Substitutions in a 92-residue minibinder against a bacterial cupin

The target is a cupin from Bacteria, and the sequence shown may be one domain of a longer protein.

Target sequence: MEIEVRKPTPEELEKLNIKSWPIWEKEESSFDWYYDEQETCYFLEGEVEVELPDGRRIKVEKGDLAVFPQGLKCKWNIKKAVRKHYNFG

Starting design of the binder: GSNIENMRPFSFWARVPPKKLKETEKAVKKTVREYLRELGYEVEDEDLPGINLFPKNGGLRIAVNLTEKFPLSDEELEELERRVREAAKRFQ

Structure prediction before any mutation:
Amino acid sequence: MEIEVRKPTPEELEKLNIKSWPIWEKEESSFDWYYDEQETCYFLEGEVEVELPDGRRIKVEKGDLAVFPQGLKCKWNIKKAVRKHYNFG
Amino acid sequence: GSNIENMRPFSFWARVPPKKLKETEKAVKKTVREYLRELGYEVEDEDLPGINLFPKNGGLRIAVNLTEKFPLSDEELEELERRVREAAKRFQ
């Protein structure tokens, strides 16, 4: 079970219609999380280190598109306050 | 530290205006902290379960994830959800 992280092209952002997605914001913090459905995110601001159960750490930051698969268990370590578009499903 | 493998999540949607998200989050955190303490747990801010509120359809999806640090019975988890739902209703 893998987290996809990449810098999307402007064409990809337009095809996904990112601007229509709601905004989520969270201050510096840490919390455990479980994804009961897939989440696709586009980070407008912030930096997070996502820790996987096997000990790997994945960085997600401003300008990244990230896809968190359904069933993923992880720990979020927000290093810089996050503002992101998100879509569940 | 927390044990990710034993998470006990619940979530629900509430008709709470997204502009009241921060107020609602504070109330939910307080509710979770108070109930866990009522059950006898020592709870510090860094020990709180994952609590996230997501704007959705003119309201908020409220989601709580407990770890094994707080091994609630099924009945206790149901009561926590009931209390969190009641806390959110105050902001509708």

Every structure and every outcome described here is computed, not measured: a variant is called better or worse according to how a structure prediction model rates its interface with the target.

The first variant carries the substitution E5->L, in a loop near the binder's N-terminus. It is predicted to bind about as well as the starting design, which remains the current lead. In that design, E5 makes a hydrogen bond through its backbone to the target's K73. L5 has no lasting contact with the target, while the binder's E68 forms a salt bridge with K73 and its R61 loses one with the target's D36. The backbone bond at position 5 is probably worth little by itself.

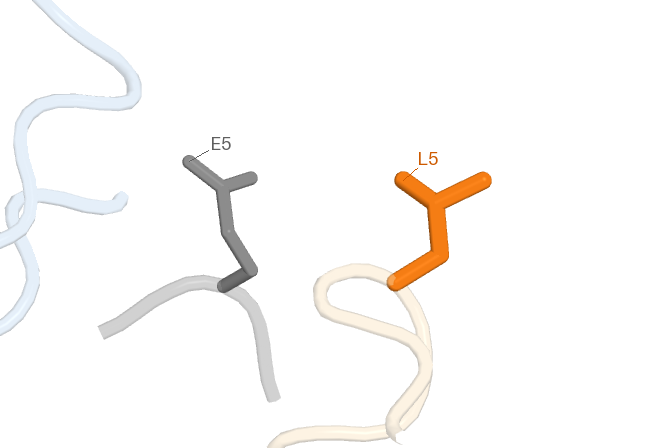
E5->L in close-up, with the old side chain gray and the new one orange; the target would be blue, but none of its residues is close enough to be drawn. Here and below, any dashes link polar atoms that lie close in one sampled model; the text counts only contacts that most of the models share.

The next variant tries E5->A at the same loop position. The model again sees no real change, and the current lead stays. A5, like L5, makes no lasting contact with the target, so the backbone bond to K73 is gone. Elsewhere, the binder's E25 loses its salt bridge with the target's K26, while its P49 gains a backbone hydrogen bond to that same lysine. With L and A level, the side chain at position 5 seems free to be small or greasy here.

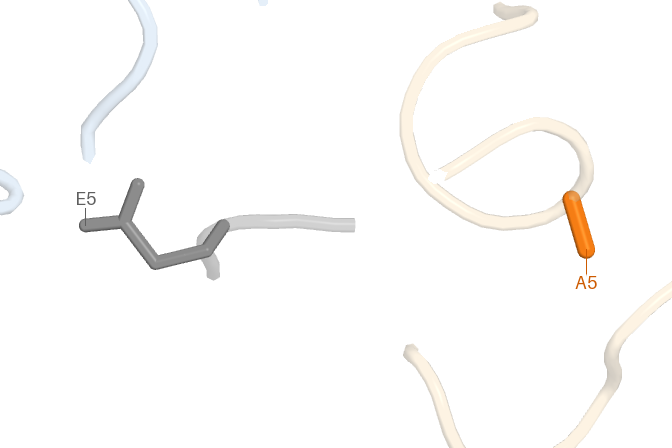
E5->A in close-up, with no target residue near enough to be drawn.

One residue earlier in the loop, the substitution is I4->K. This variant is expected to bind neither better nor worse than the current lead, which is kept. I4 lies against the target's K73 and C74; K4 touches nothing steadily, and the binder's M7 now reaches K73 instead. Lysine's positive charge offers no attraction to K73, but losing I4's contacts costs nothing visible, so they probably contribute little in this design.

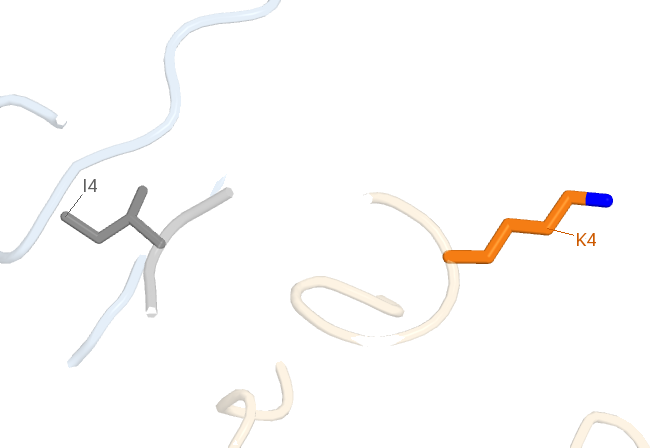
I4->K in close-up, with no target residue near enough to be drawn.

In the binder's first strand, the substitution is P9->M. It scores far above the current lead and replaces it, so later variants carry M9. P9 rests on the target's Y34; M9 keeps that contact and adds one with D36. Around it, the binder's M7 gains contact with K73, and N52 with W24 and K26. A likely reason is that methionine's longer, flexible side chain covers more of the target's surface than compact proline does.

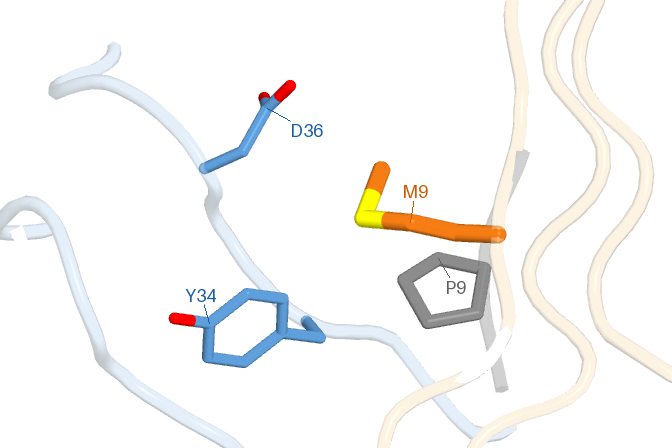
P9->M in close-up, with the target's Y34 and D36.

In a loop on the far side of the interface, the substitution is T67->S. It is predicted to impair binding severely, and the current lead stands. Yet both T67 and S67 only graze the target's D32. The binder as a whole shifts, and M9 loses D36, E25 its salt bridge with K26, and N52 its packing on K26. Serine lacks threonine's methyl group, but so small a local difference does not explain so large a drop.

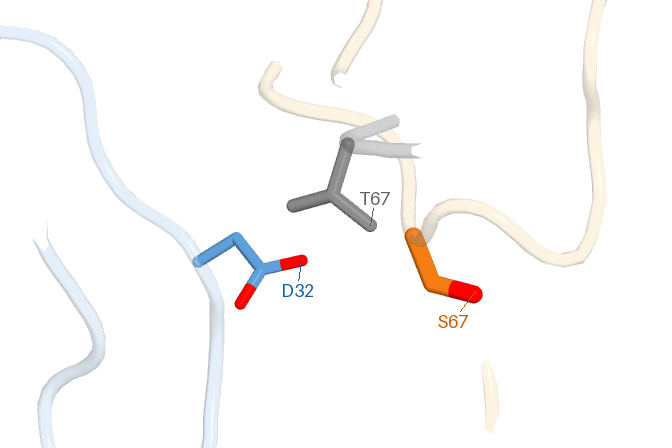
T67->S in close-up, with the target's D32.

Position 4 returns with I4->F, now alongside M9. The variant is less likely to bind than the current lead, by the model, and is set aside. In the lead, I4 touches the target's Y34. F4 turns to P53, K73, C74 and K75, and adds a backbone hydrogen bond to K73, while the binder's E68 loses its salt bridge with K73. The longer contact list does not explain the decline; the lost charge pairing may be part of it.

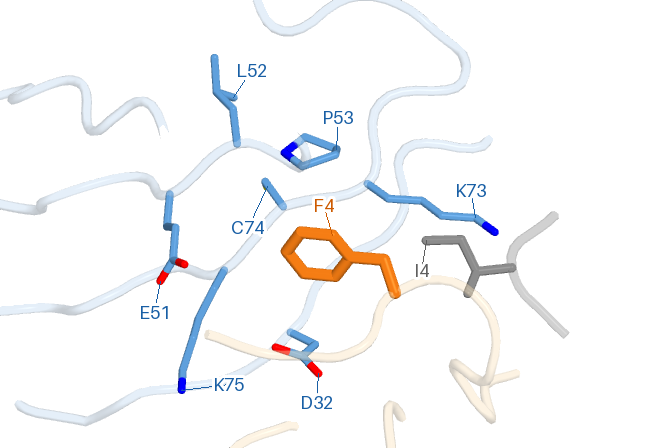
I4->F in the design carrying M9, with the target's D32, E51, L52, P53, K73, C74 and K75.

Two substitutions come together in the next variant: N52->H in the second strand and A63->L in the third. The pair is expected to make a much weaker binder, and the current lead is unchanged. N52 packs among the target's W24, K26, F31 and W33 and hydrogen-bonds to K26, while A63 sits against W33. For the variant, the model settles on no trustworthy placement, so its new contacts cannot be read. Both replacements are bulkier, which may crowd this area, but nothing separates one's effect from the other's.

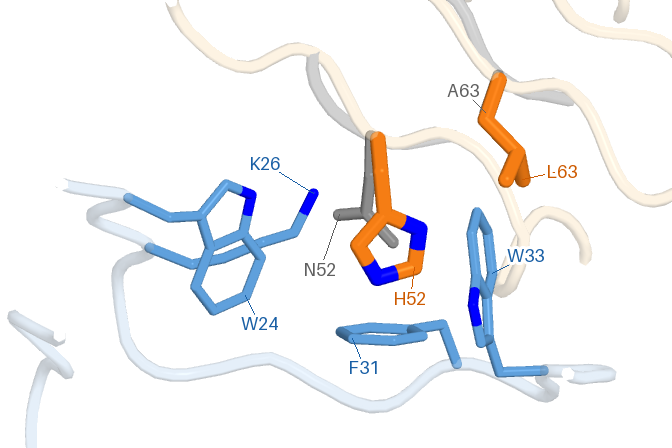
N52->H and A63->L laid onto the earlier design's pose, with the target's W24, K26, F31 and W33.

F54->Y is a substitution in the second strand that adds only a hydroxyl group. It scores far below the current lead, which is retained. F54 is surrounded by the target's W24, W33, Y86 and F88; Y54 keeps all but W24. The binder also shifts, losing M9's contact with D36 and E25's salt bridge with K26. The probable problem is a polar group placed among aromatic side chains, where plain phenylalanine suits the surroundings better.

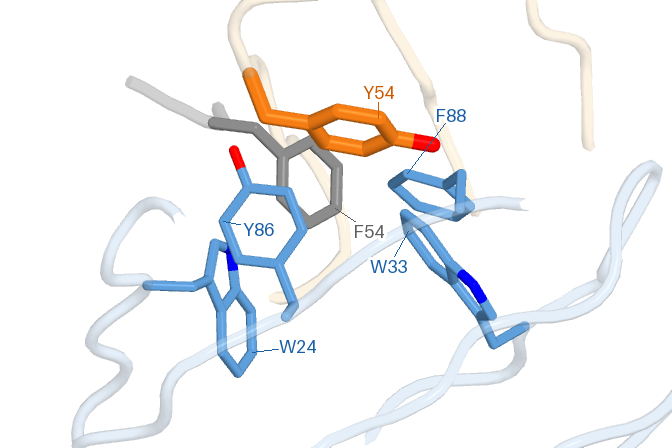
F54->Y in close-up, with the target's W24, W33, Y86 and F88.

P49->N changes the end of the binder's second helix. It is predicted to improve binding, and the variant becomes the current lead, carrying both M9 and N49. P49 has no lasting contact with the target. N49 makes a backbone hydrogen bond to K26, packs on S29 and F31, and hydrogen-bonds through its side chain to the backbone of S30. The binder shifts, and contacts with D36 and K26 are lost elsewhere, but a polar side chain that can bond at this edge plausibly outweighs them.

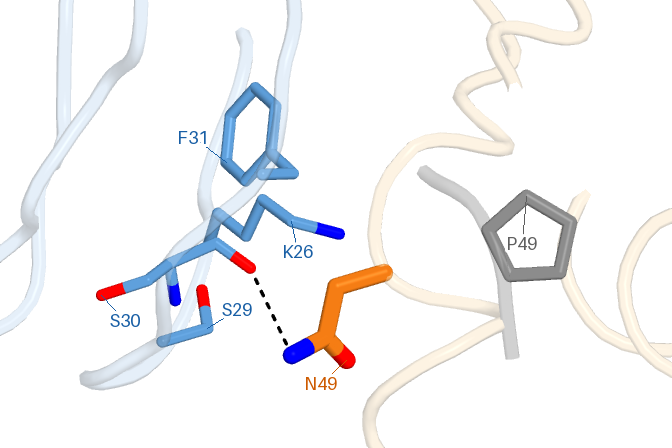
P49->N in close-up, with the target's K26, S29, S30 and F31.

In the N-terminal loop, the substitution is M7->F. The model expects it to hurt, and the current lead keeps M7. Both M7 and F7 lie against the same four target residues, D32, W33, Y34 and K73. Elsewhere, M9 gains contact with K73 and T67 loses D32. The contacts at position 7 therefore do not account for the decline, though a stiff aromatic ring may fit less well than flexible methionine.

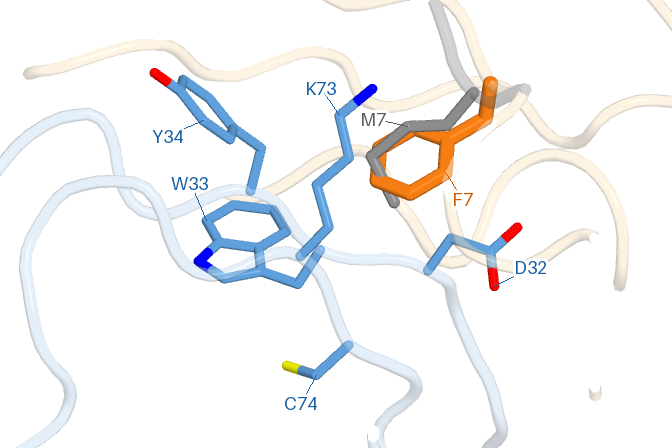
M7->F in close-up, with the target's D32, W33, Y34, K73 and C74.

E5->R reverses the charge at position 5. This variant is far less likely to bind, by the model, and the current lead is kept. In that lead, E5 does more than at the start: besides its backbone hydrogen bond to K73, it forms a salt bridge with that lysine and packs on P53. R5 keeps only the backbone bond. The likely reason is charge, since arginine cannot pair with K73 and would tend to repel it; uncharged L and A, tried in the starting design, brought no such penalty.

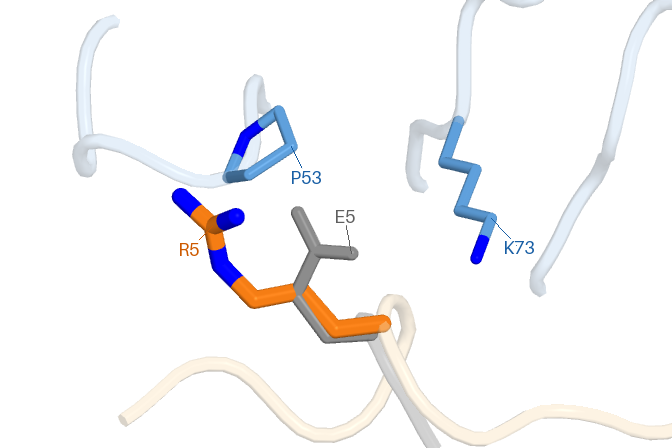
E5->R in close-up, with the target's P53 and K73.

Two neighbors in the second strand change together: P55->E and K56->Q. The pair is expected to be a stronger binder than the current lead and takes its place, joining M9 and N49. E55 keeps P55's backbone hydrogen bond to Y86 and adds packing on P22. At position 56, a salt bridge between K56 and the target's E37 becomes a hydrogen bond from Q56 to the same residue. The new contact with P22 may help, but the gain belongs to the pair until the two are tested apart.

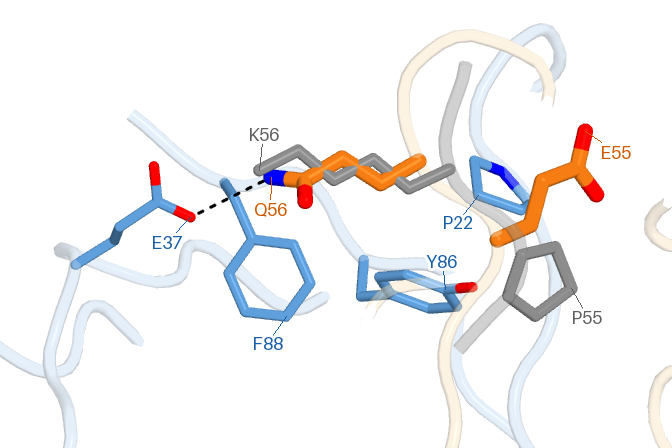
P55->E and K56->Q in close-up, with the target's P22, E37, Y86 and F88.

I4->F is tried once more, in this changed setting. This time it is level with the current lead, which stays as it was. I4 now packs on the target's D32, P53, C74 and K75; F4 holds all four and adds K73, while the binder's S2 gains a hydrogen bond to E51. Isoleucine and phenylalanine are both hydrophobic, and here either seems to serve. The earlier loss with F4 evidently depended on the rest of the design.

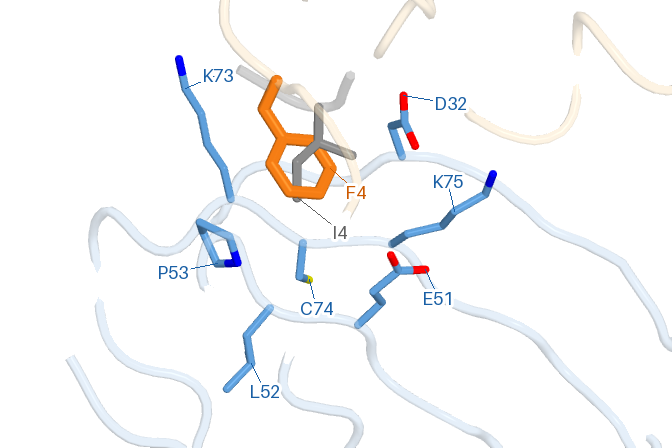
I4->F in the design carrying E55 and Q56, with the target's D32, E51, L52, P53, K73, C74 and K75.

E55->D shortens the acidic side chain in the second strand. Its predicted binding is essentially unchanged, and the current lead keeps E55. D55 packs on P22 and makes the backbone hydrogen bond to Y86, just as E55 does. The length of the side chain appears to matter little here.

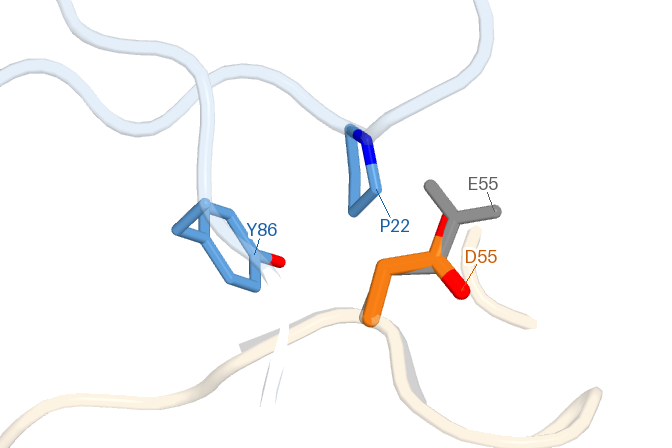
E55->D in close-up, with the target's P22 and Y86.

E55->R puts a positive charge at that same position. The model rates it on a par with the current lead, so E55 remains. R55 also keeps both contacts, with P22 and with Y86. As E, D and R all come out alike, a particular charge is probably not what this position needs.

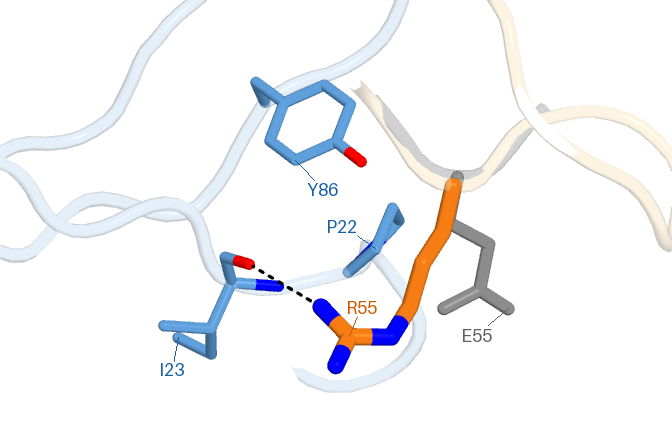
E55->R in close-up, with the target's P22, I23 and Y86.

In the third strand, N65->Y exchanges a compact polar side chain for a large aromatic one. It is predicted to impair binding, and the current lead holds. N65 packs on W33 and hydrogen-bonds through its side chain to the backbone of Y34. Y65 packs on both W33 and Y34 but loses that hydrogen bond, and I4 and M7 each give up contacts nearby. The added ring contact probably does not repay the lost polar one.

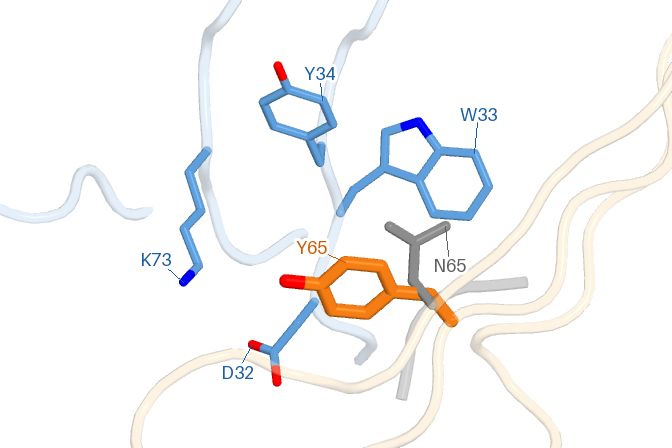
N65->Y in close-up, with the target's D32, W33, Y34 and K73.

S11->H in the first strand is combined with T67->Y in the far loop. Together they score below the current lead, which is unchanged. H11 keeps S11's hydrogen bond to D36 and also packs on it. Y67 keeps T67's contact with D32, adds F31, and hydrogen-bonds to the backbone of S30. The contacts grow at both positions, so they do not explain the result, and neither substitution can be singled out.

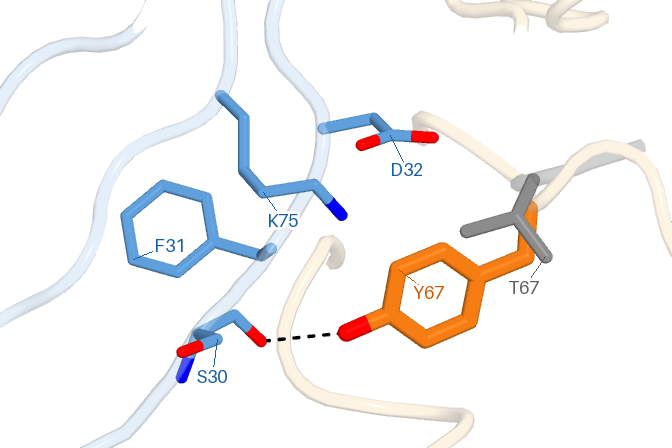
T67->Y, from the variant that also carries S11->H, with the target's S30, F31, D32 and K75.

N49->Q lengthens the side chain at the end of the second helix while keeping its amide. The variant is neither more nor less likely to bind, by the model, and N49 stays. Q49 retains the backbone hydrogen bond to K26 and the packing on S29 and F31. Its side chain bonds to K26 instead of the backbone of S30. One polar contact seems to stand in for the other.

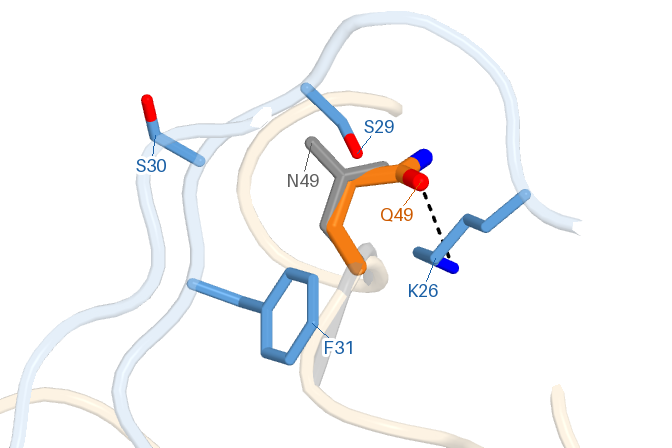
N49->Q in close-up, with the target's K26, S29, S30 and F31.

The best design overall combines P9->M, P49->N, P55->E and K56->Q, and is predicted to bind far better than the starting design.

Final design of the binder: GSNIENMRMFSFWARVPPKKLKETEKAVKKTVREYLRELGYEVEDEDLNGINLFEQNGGLRIAVNLTEKFPLSDEELEELERRVREAAKRFQ

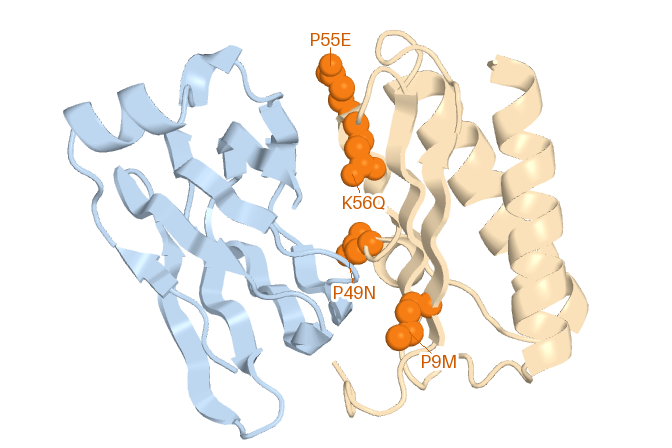
The whole final complex, with the target pale blue, the binder pale orange and the side chains that differ from the start as orange spheres.

What the predictions favor against this target is a hydrophobic center with polar contacts around it. F54 carries that center among W24, W33, Y86 and F88, and should stay free of added polar groups. Position 9 favors a flexible, greasy side chain such as methionine over Y34; its reach to D36 comes and goes. M7 is preferred to phenylalanine, while position 4 tolerates change but gives F mixed results.

At the edges, position 49 wants a polar amide, N or Q, near K26 and S30, and N65 is better left compact and polar beside W33 and Y34. Near K73, position 5 should avoid positive charge; glutamate can pair with that lysine. Position 55 accepts E, D or R, though whether 55 or 56 brought the gain over the original pair remains open. T67 is best kept, since serine is strongly disfavored for reasons the contacts do not show. Larger side chains at 52 and 63 together, or at 11 and 67 together, are also disfavored, with the blame in each pair unresolved.